The surface this nanobody covers is made mostly of β-strands, with exposed valine, leucine and tyrosine side chains alongside a loop methionine and some charged residues. It belongs to a DUF2642 domain-containing protein from Alicyclobacillaceae. Every structure and binding outcome described here comes from computational prediction, not measurement.

Target sequence: MDFGFMSNSVGKLIQVERGGPDKIKGKLLGIKGDHLAVETENGVVYVHTPHVKTISEPIVVEKQAENAEPAGVPAAPPVVLEADDFNSLIGQMEHKYVKINQGGPNALEGVVLLQREGVVTIVHKMKDYVHYPIYHIKTITWIINAMKQEEKKDDNKNAKNDNKKEDNK

Starting nanobody: EVQLVESGGGLVQPGGSLRLSCAASGYTLSTSLVGWYRQAPGKGREFVAAINSDGNTLYADSVKGRFTISRDNSKNTVYLQMNSLRAEDTAVYYCAAFDRELGEFAYWGQGTQVTVSS

A model of the two together, with the target as the first chain:
Amino acid sequence: MDFGFMSNSVGKLIQVERGGPDKIKGKLLGIKGDHLAVETENGVVYVHTPHVKTISEPIVVEKQAENAEPAGVPAAPPVVLEADDFNSLIGQMEHKYVKINQGGPNALEGVVLLQREGVVTIVHKMKDYVHYPIYHIKTITWIINAMKQEEKKDDNKNAKNDNKKEDNK
Amino acid sequence: EVQLVESGGGLVQPGGSLRLSCAASGYTLSTSLVGWYRQAPGKGREFVAAINSDGNTLYADSVKGRFTISRDNSKNTVYLQMNSLRAEDTAVYYCAAFDRELGEFAYWGQGTQVTVSS
């Protein structure tokens, strides 16, 4: 589904879905023929438009996305992956730690190992080899700092993992 | 600086064996997800095998039963034992390590050539 008619809303707050586990609120960063890029507090969410039921635009134009904190994070613009279609976008997720879907029983986090024949393979918790048909993916997000949080759960270890120290180079 | 260095490639006959090594400096492999990928000429990079910090392994279907990934923590090295080699295994083999803060396989070796030819 091509939402190209919304080009004037790029840079503005939108809401995908009216509610439920698939709801996304954030700044529209870009529009492609079959996906959107939406900046949220949890990163850039790429929305697979064939699964979109509704997109809401505010009647009053304001510059703040709900996740754009006035704490003055004048940080560099978010990294936005560029692809002509969603299959190619998933290809750019290879080797990255991702979250598939926003929530509910079909949400999955893991490392993308490969993509082939319309299927992406994720290593979930470094145990499960999960084959996920791209057709069924509603959203995908590249998760930065994903494994850093697991290090803090190992409180019986030294204060820092050796891997973490070397990663700080 | 993080560096990964592959070694052990070469020319081998079909049915033969090779053992690849991936040695790291500036990065500890025992606590990370490490993978082997390969790239044949004119093709994209293909997943071969992975080992995580718990020692759990995963293999591409094309190499299951023939290849074994392992790790020697005392040498900060990951290995790929390749048995029953076939012509289609001819490729440059790369090791890669996952960076938790970047959320990706950020560190890649230069590759080692494996050629299976009679």

Numbering runs sequentially along each chain, without an antibody scheme, and residues are the binder's unless assigned to the target. Each round makes substitutions in the parent sequence, the best design so far, and is judged against it.

Is binding to the target preserved in the N52S/N56R/D99S variant? No, predicted binding is reduced, and the parent sequence stays. In CDR2, N52 rests against target M126 and hydrogen-bonds to its backbone, while N56 grazes target K127. D99 in CDR3 has no steady partner. The variant cannot be placed reliably, so its contacts are unknown. Serine may be too small to replace the packing of N52, though that substitution is not tested alone.

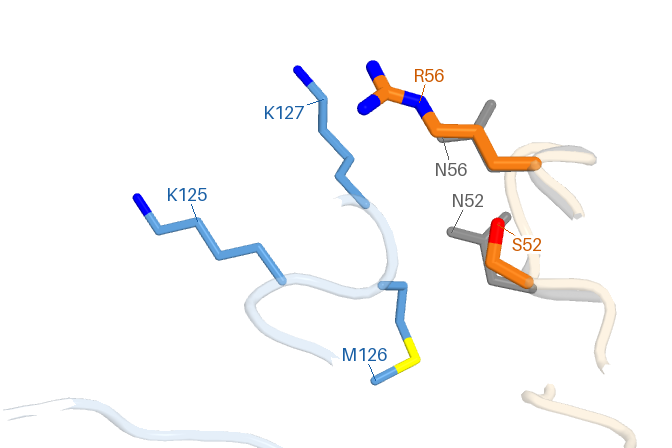
N52S/N56R laid onto the parent pose near target M126 and K127, with old side chains gray, new ones orange and target residues blue. Only one of the repeated predictions is pictured each time, with dashes for its possible hydrogen bonds; the discussion ignores those that don't recur across predictions.

What does Y27N/L58V do to binding? It leaves predicted binding about the same and is not kept. Position 27 in CDR1 makes no lasting contact in either form. L58 lies against target Y129, and valine keeps that nonpolar contact while adding target L113. Elsewhere, framework Y37 loses its hydrogen bond to the target L113 backbone and E101 leaves target K148, so gains and losses may cancel.

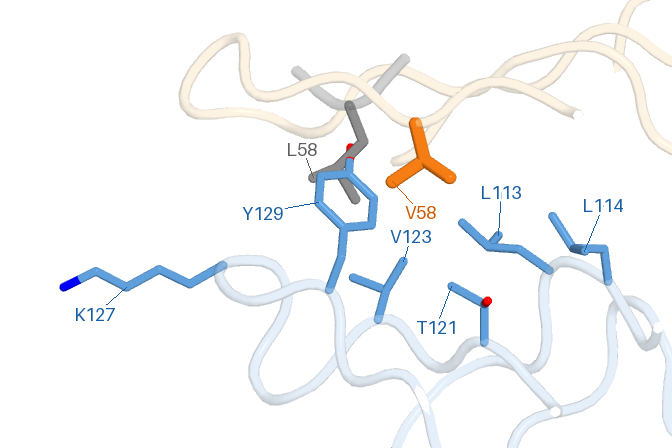
L58V beside target L113, V123 and Y129.

Would you expect T31R/R100E/E101R to loosen this binder's hold? The modelled hold is essentially unchanged, and the parent sequence stands. Position 31 engages nothing before or after. R100 only brushes target N145, M147 and K148, and glutamate there finds no steady partner. E101 leans on target K148, whereas arginine skims target N145 and A146. These contacts are probably too peripheral for the charge swap to matter much.

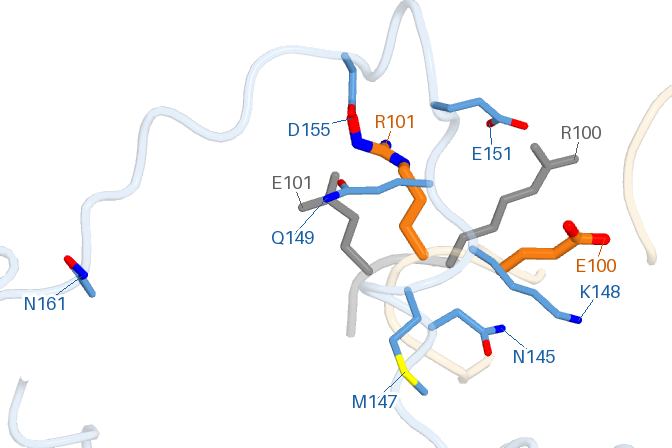
R100E/E101R near target N145, M147 and K148.

Does binding survive R100E/E104G? It is predicted to survive and improve, making this the new parent sequence. Position 100 again gives up its light contacts. E104 loses its packing and salt bridge with target K96, and the glycine only grazes target H95, K96, Y97 and V111. The binder shifts, bringing N52 against target Y129 and taking E101 off target K148. Glycine may let CDR3 settle in a way that is worth more than an exposed salt bridge, but the gain belongs to the pair.

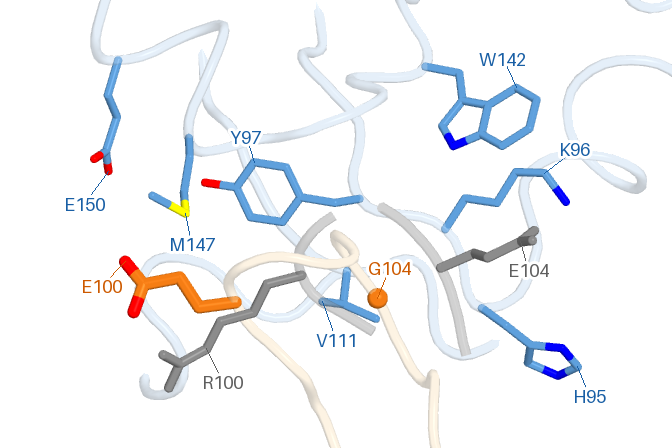
R100E/E104G with target H95, K96, Y97 and M147.

How does N52D/L58Y affect binding? Predicted binding falls sharply, and both substitutions are dropped. N52 now packs against target K127 and Y129 and hydrogen-bonds to the backbone of the former, while L58 also meets target Y129. No dependable pose emerges for the variant. Aspartate lacks the amide that donates a hydrogen bond, and tyrosine may crowd the target's ring; either could be responsible.

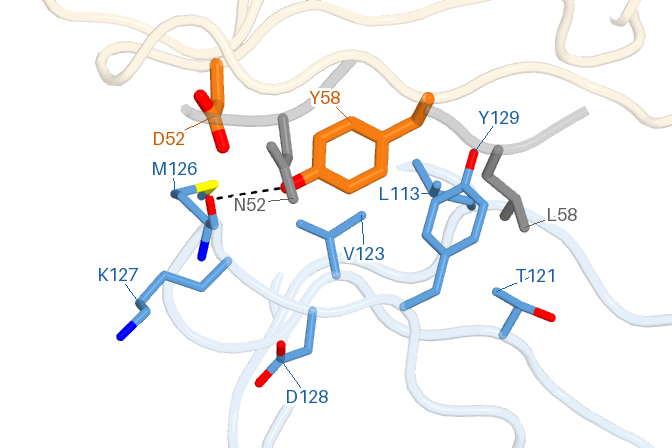
N52D/L58Y with target K127, D128 and Y129.

Should L33R/L58E loosen the hold? Yes, the predicted hold loosens greatly, so the parent sequence remains. L33 in CDR1 sits on target V111 and V123, and L58 on target Y129. The variant has no trustworthy placement, plausibly because covering these largely nonpolar surfaces with charged groups strips away their water and offers little in return.

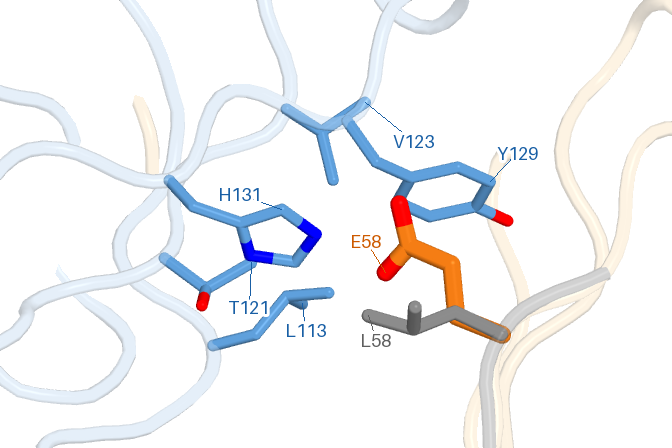
L58E laid onto the parent pose near target L113, Y129 and H131.

Is binding preserved with L58M/E101Y? Yes, it is essentially preserved in the prediction, though neither substitution is carried forward. Methionine keeps the contact with target Y129 and extends to target T121 and H131. Where E101 only brushes target N145, tyrosine packs against target N145 and K148 and forms a main-chain hydrogen bond with the former. G103 gains a bond to target W142, while N52 loses its packing on target Y129. A wider set of contacts need not make a better design.

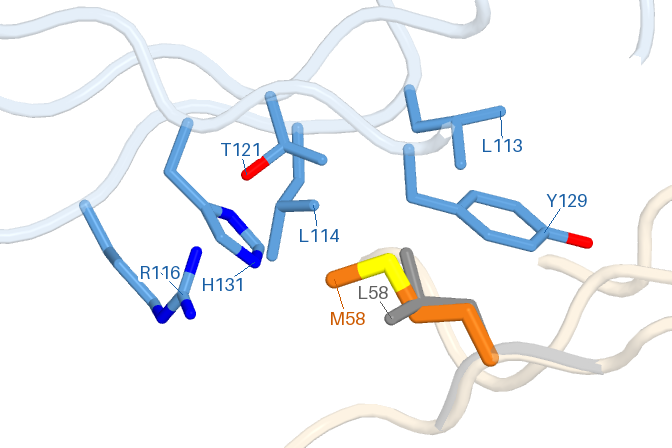
L58M near target T121, Y129 and H131, with the old binder laid onto the new pose.

What follows for binding from L33F/N52H? Computed binding is much reduced, and the pair is discarded. Rings replace both the leucine on target V111 and V123 and the asparagine against target K127 and Y129, and the variant finds no convincing pose. Phenylalanine is still hydrophobic, so the trouble may be bulk or shape at either site.

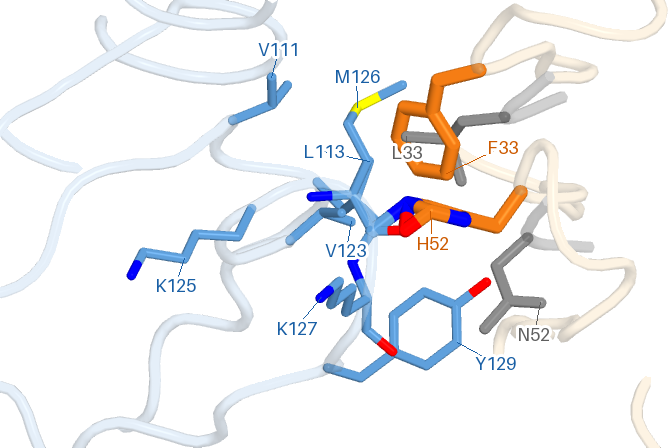
L33F/N52H with target V111, V123, K127 and Y129.

Would you expect S53Q/G104P to weaken the grip? Yes, the modelled grip is far weaker, and the parent sequence is retained. S53 nestles against target M126 and hydrogen-bonds to its backbone through both main chain and side chain. G104 lies lightly along target H95 to Y97. The new contacts cannot be read with confidence, but glutamine may overshoot serine's short bond, and proline may forbid the backbone shape that glycine allows.

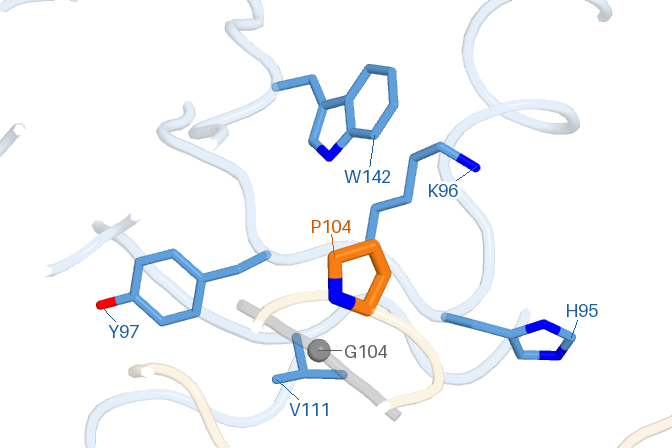
G104P laid onto the parent pose beside target H95, K96 and Y97.

Does the E101D/G103S variant keep its binding? No, predicted binding drops steeply, and the variant is set aside. E101 has only a glancing contact with target N145, while G103 pairs backbone to backbone with target Y97. Serine could disturb that local geometry, but without a reliable pose the contacts do not explain so large a loss.

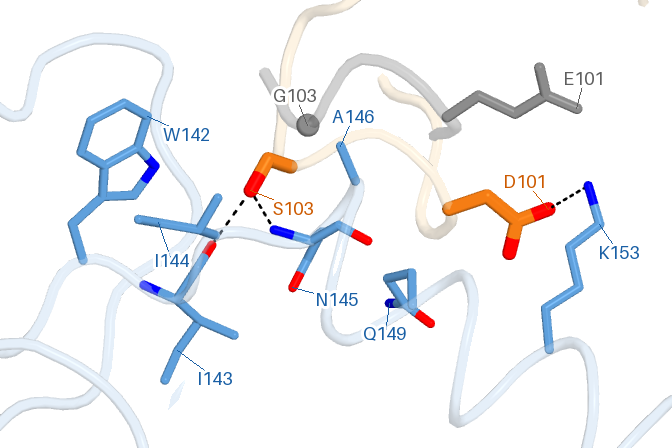
E101D/G103S near target W142, I143 and N145.

What is the binding consequence of F98L/F105S? It is a large predicted loss, so both phenylalanines stay. F98 covers target Y97, V111 and M126. F105 covers target H95, V111 and L113, and its main chain bonds to that of target H95. The variant cannot be positioned with confidence. Removing both rings probably leaves this hydrophobic patch poorly filled, although their separate shares are unknown.

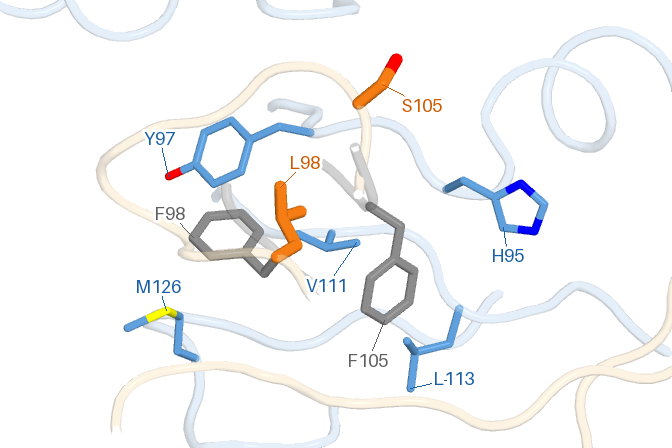
F98L/F105S laid onto the parent pose over target H95, Y97, V111 and L113.

Will D54V/L58I/G103M loosen the hold? No, the computed hold is about the same, and the parent sequence continues. Valine keeps the packing of D54 on target K127 but forfeits the salt bridge, and isoleucine stays on target Y129. M103 trades glycine's backbone bond with target Y97 for packing on target Y97 and I143. As the pose shifts, E100 meets target M126 and L102 meets target K152, while Y37 and F105 lose their hydrogen bonds. New packing seems to offset the lost polar contacts.

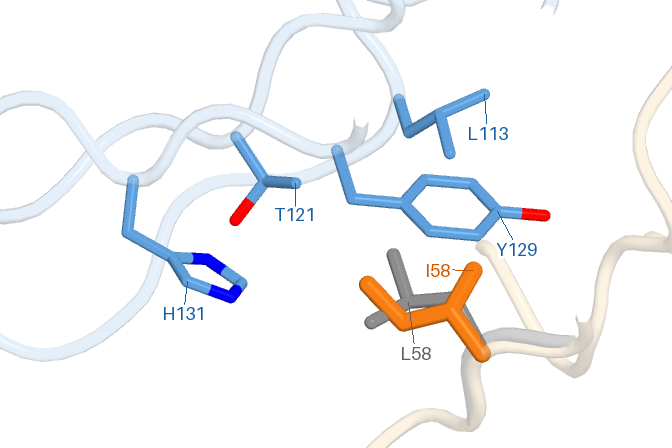
L58I near target T121, Y129 and H131, with the old binder laid onto the new pose.

Is binding maintained in L33M/F105K? No, it is predicted to be far weaker, and neither substitution is adopted. Flexible methionine replaces the leucine on target V111 and V123, and lysine replaces the ring on target H95, V111 and L113. No credible pose results. A charge on that mostly nonpolar patch is a likely cause, though methionine may contribute.

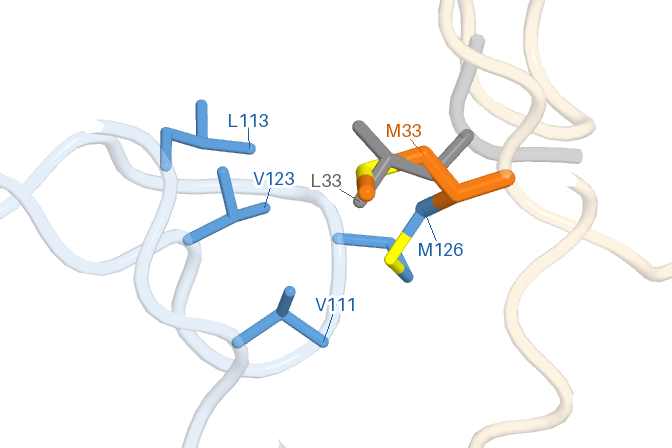
L33M among target V111, L113, V123 and M126.

Where does L33V/N52T/D99S leave binding? Predicted binding is enhanced, and all three substitutions enter the parent sequence. Valine keeps target V123 and exchanges target V111 for M126. Threonine still packs against target K127 and Y129, though without asparagine's hydrogen bonds, and position 99 remains out of steady contact. Compact, β-branched side chains may fit better here, but no single substitution can be credited.

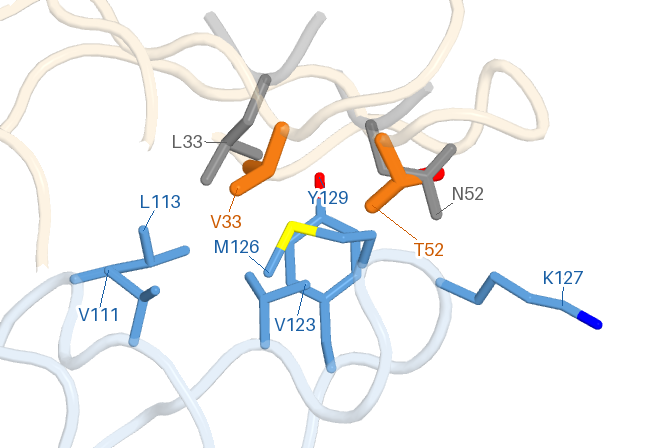
L33V/N52T with target V123, M126, K127 and Y129.

Would you expect V33P/E101R to slacken the hold? Yes, it slackens greatly in the model, and the pair is rejected. Proline keeps valine's contact with target M126 but loses target V123. E101 merely skims target I144, whereas arginine packs against target A146 and pairs with its backbone. Meanwhile Y37 and A50 lose hydrogen bonds to target L113 and Y129, respectively, and T52 comes off target K127. Since E101R is tolerated in an earlier combination, proline is the likelier culprit, perhaps by distorting the neighbouring backbone.

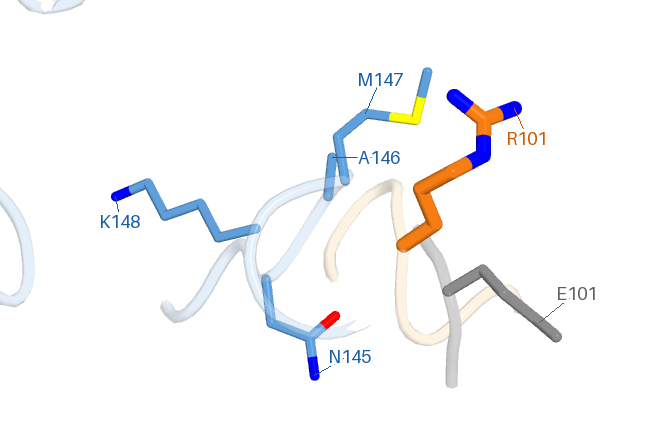
E101R beside target N145, A146 and M147.

Is binding preserved in the N56R/A106G variant? It is preserved and improved, by prediction, and this becomes the parent sequence. R56 retains asparagine's main-chain bond to target Y129, and it also lies along target K127, hydrogen-bonds to that residue's backbone and forms a salt bridge with target D128. Position 106 has no steady contact either way. Elsewhere, S53 gains packing on target M126 and E100 on target A146. Arginine's reach and charge offer a plausible explanation, although glycine could help indirectly through the shape of CDR3.

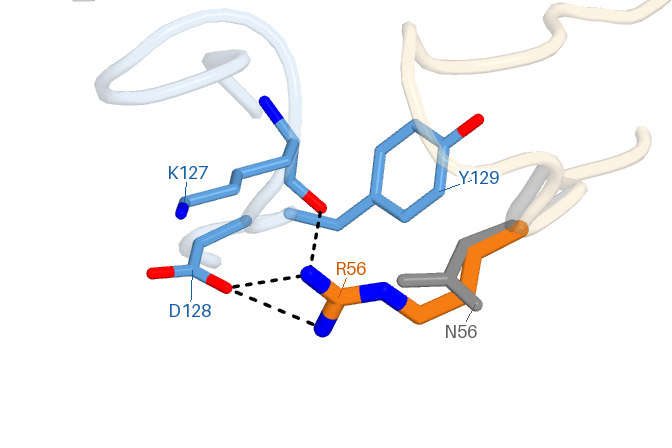
N56R with target K127, D128 and Y129, the old binder laid onto the new pose.

What does S32R/G103L mean for binding? It means much weaker predicted binding, and the parent sequence is unchanged. Position 32 only grazes target M126 in either form. L103 packs against target Y97 and N145 but lacks glycine's backbone bonds to target Y97 and W142. S53 and D54 also lose their packing on target M126 and K127, and E100 loses a backbone bond to target N145. Methionine at 103 is tolerated in another combination, so size alone is an unlikely explanation; leucine's branching or the new arginine may be responsible.

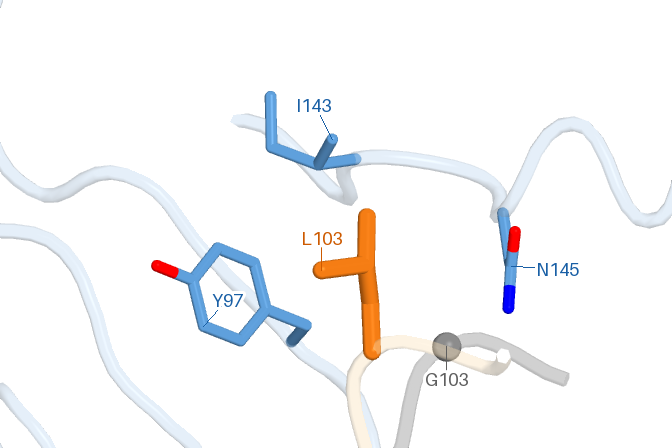
G103L near target Y97, I143 and N145, with the old binder laid onto the new pose.

The best design overall carries L33V/N52T/N56R/D99S/R100E/E104G/A106G. It is predicted to bind far better than the starting nanobody, and its interface is modelled with confidence.

Final sequence: EVQLVESGGGLVQPGGSLRLSCAASGYTLSTSVVGWYRQAPGKGREFVAAITSDGRTLYADSVKGRFTISRDNSKNTVYLQMNSLRAEDTAVYYCAAFSEELGGFGYWGQGTQVTVSS

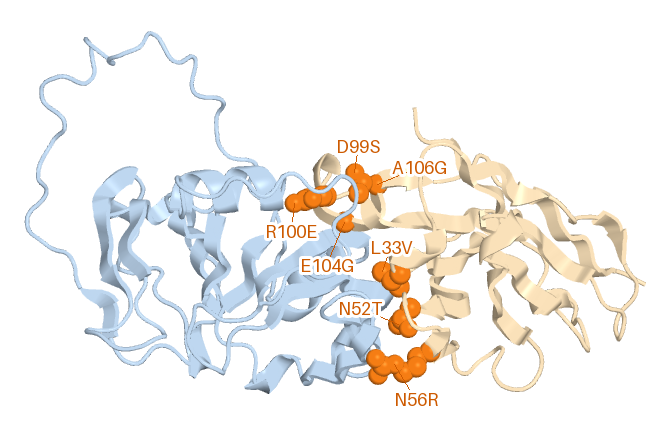
The whole final complex, with the target pale blue, the binder pale orange and side chains that differ from the start as orange spheres.

So what does this target want from a binder? The predictions favor aromatic cover for its strands: F98 and F105 around target V111, supported by framework Y37, F47 and W108 at target H95, L113 and L114. They favor a compact aliphatic residue at 33, with valine meeting target V123 and M126. Along target M126 to Y129, they favor small polar side chains at 52 and 53, arginine at 56 reaching target D128, and a nonpolar residue at 58, where leucine, valine, isoleucine and methionine all serve. In CDR3, they favor glycines at 103 and 104, with main-chain bonds from 100, 103 and 105 to target N145, Y97 and H95.

The predictions argue against charge at 33, 58 or 105, rings at 33, 52 or 58, aspartate at 52, proline at 33 or 104, and giving up the CDR3 phenylalanines, while replacing G103 is risky. Each of these preferences is inferred from substitutions made in combination.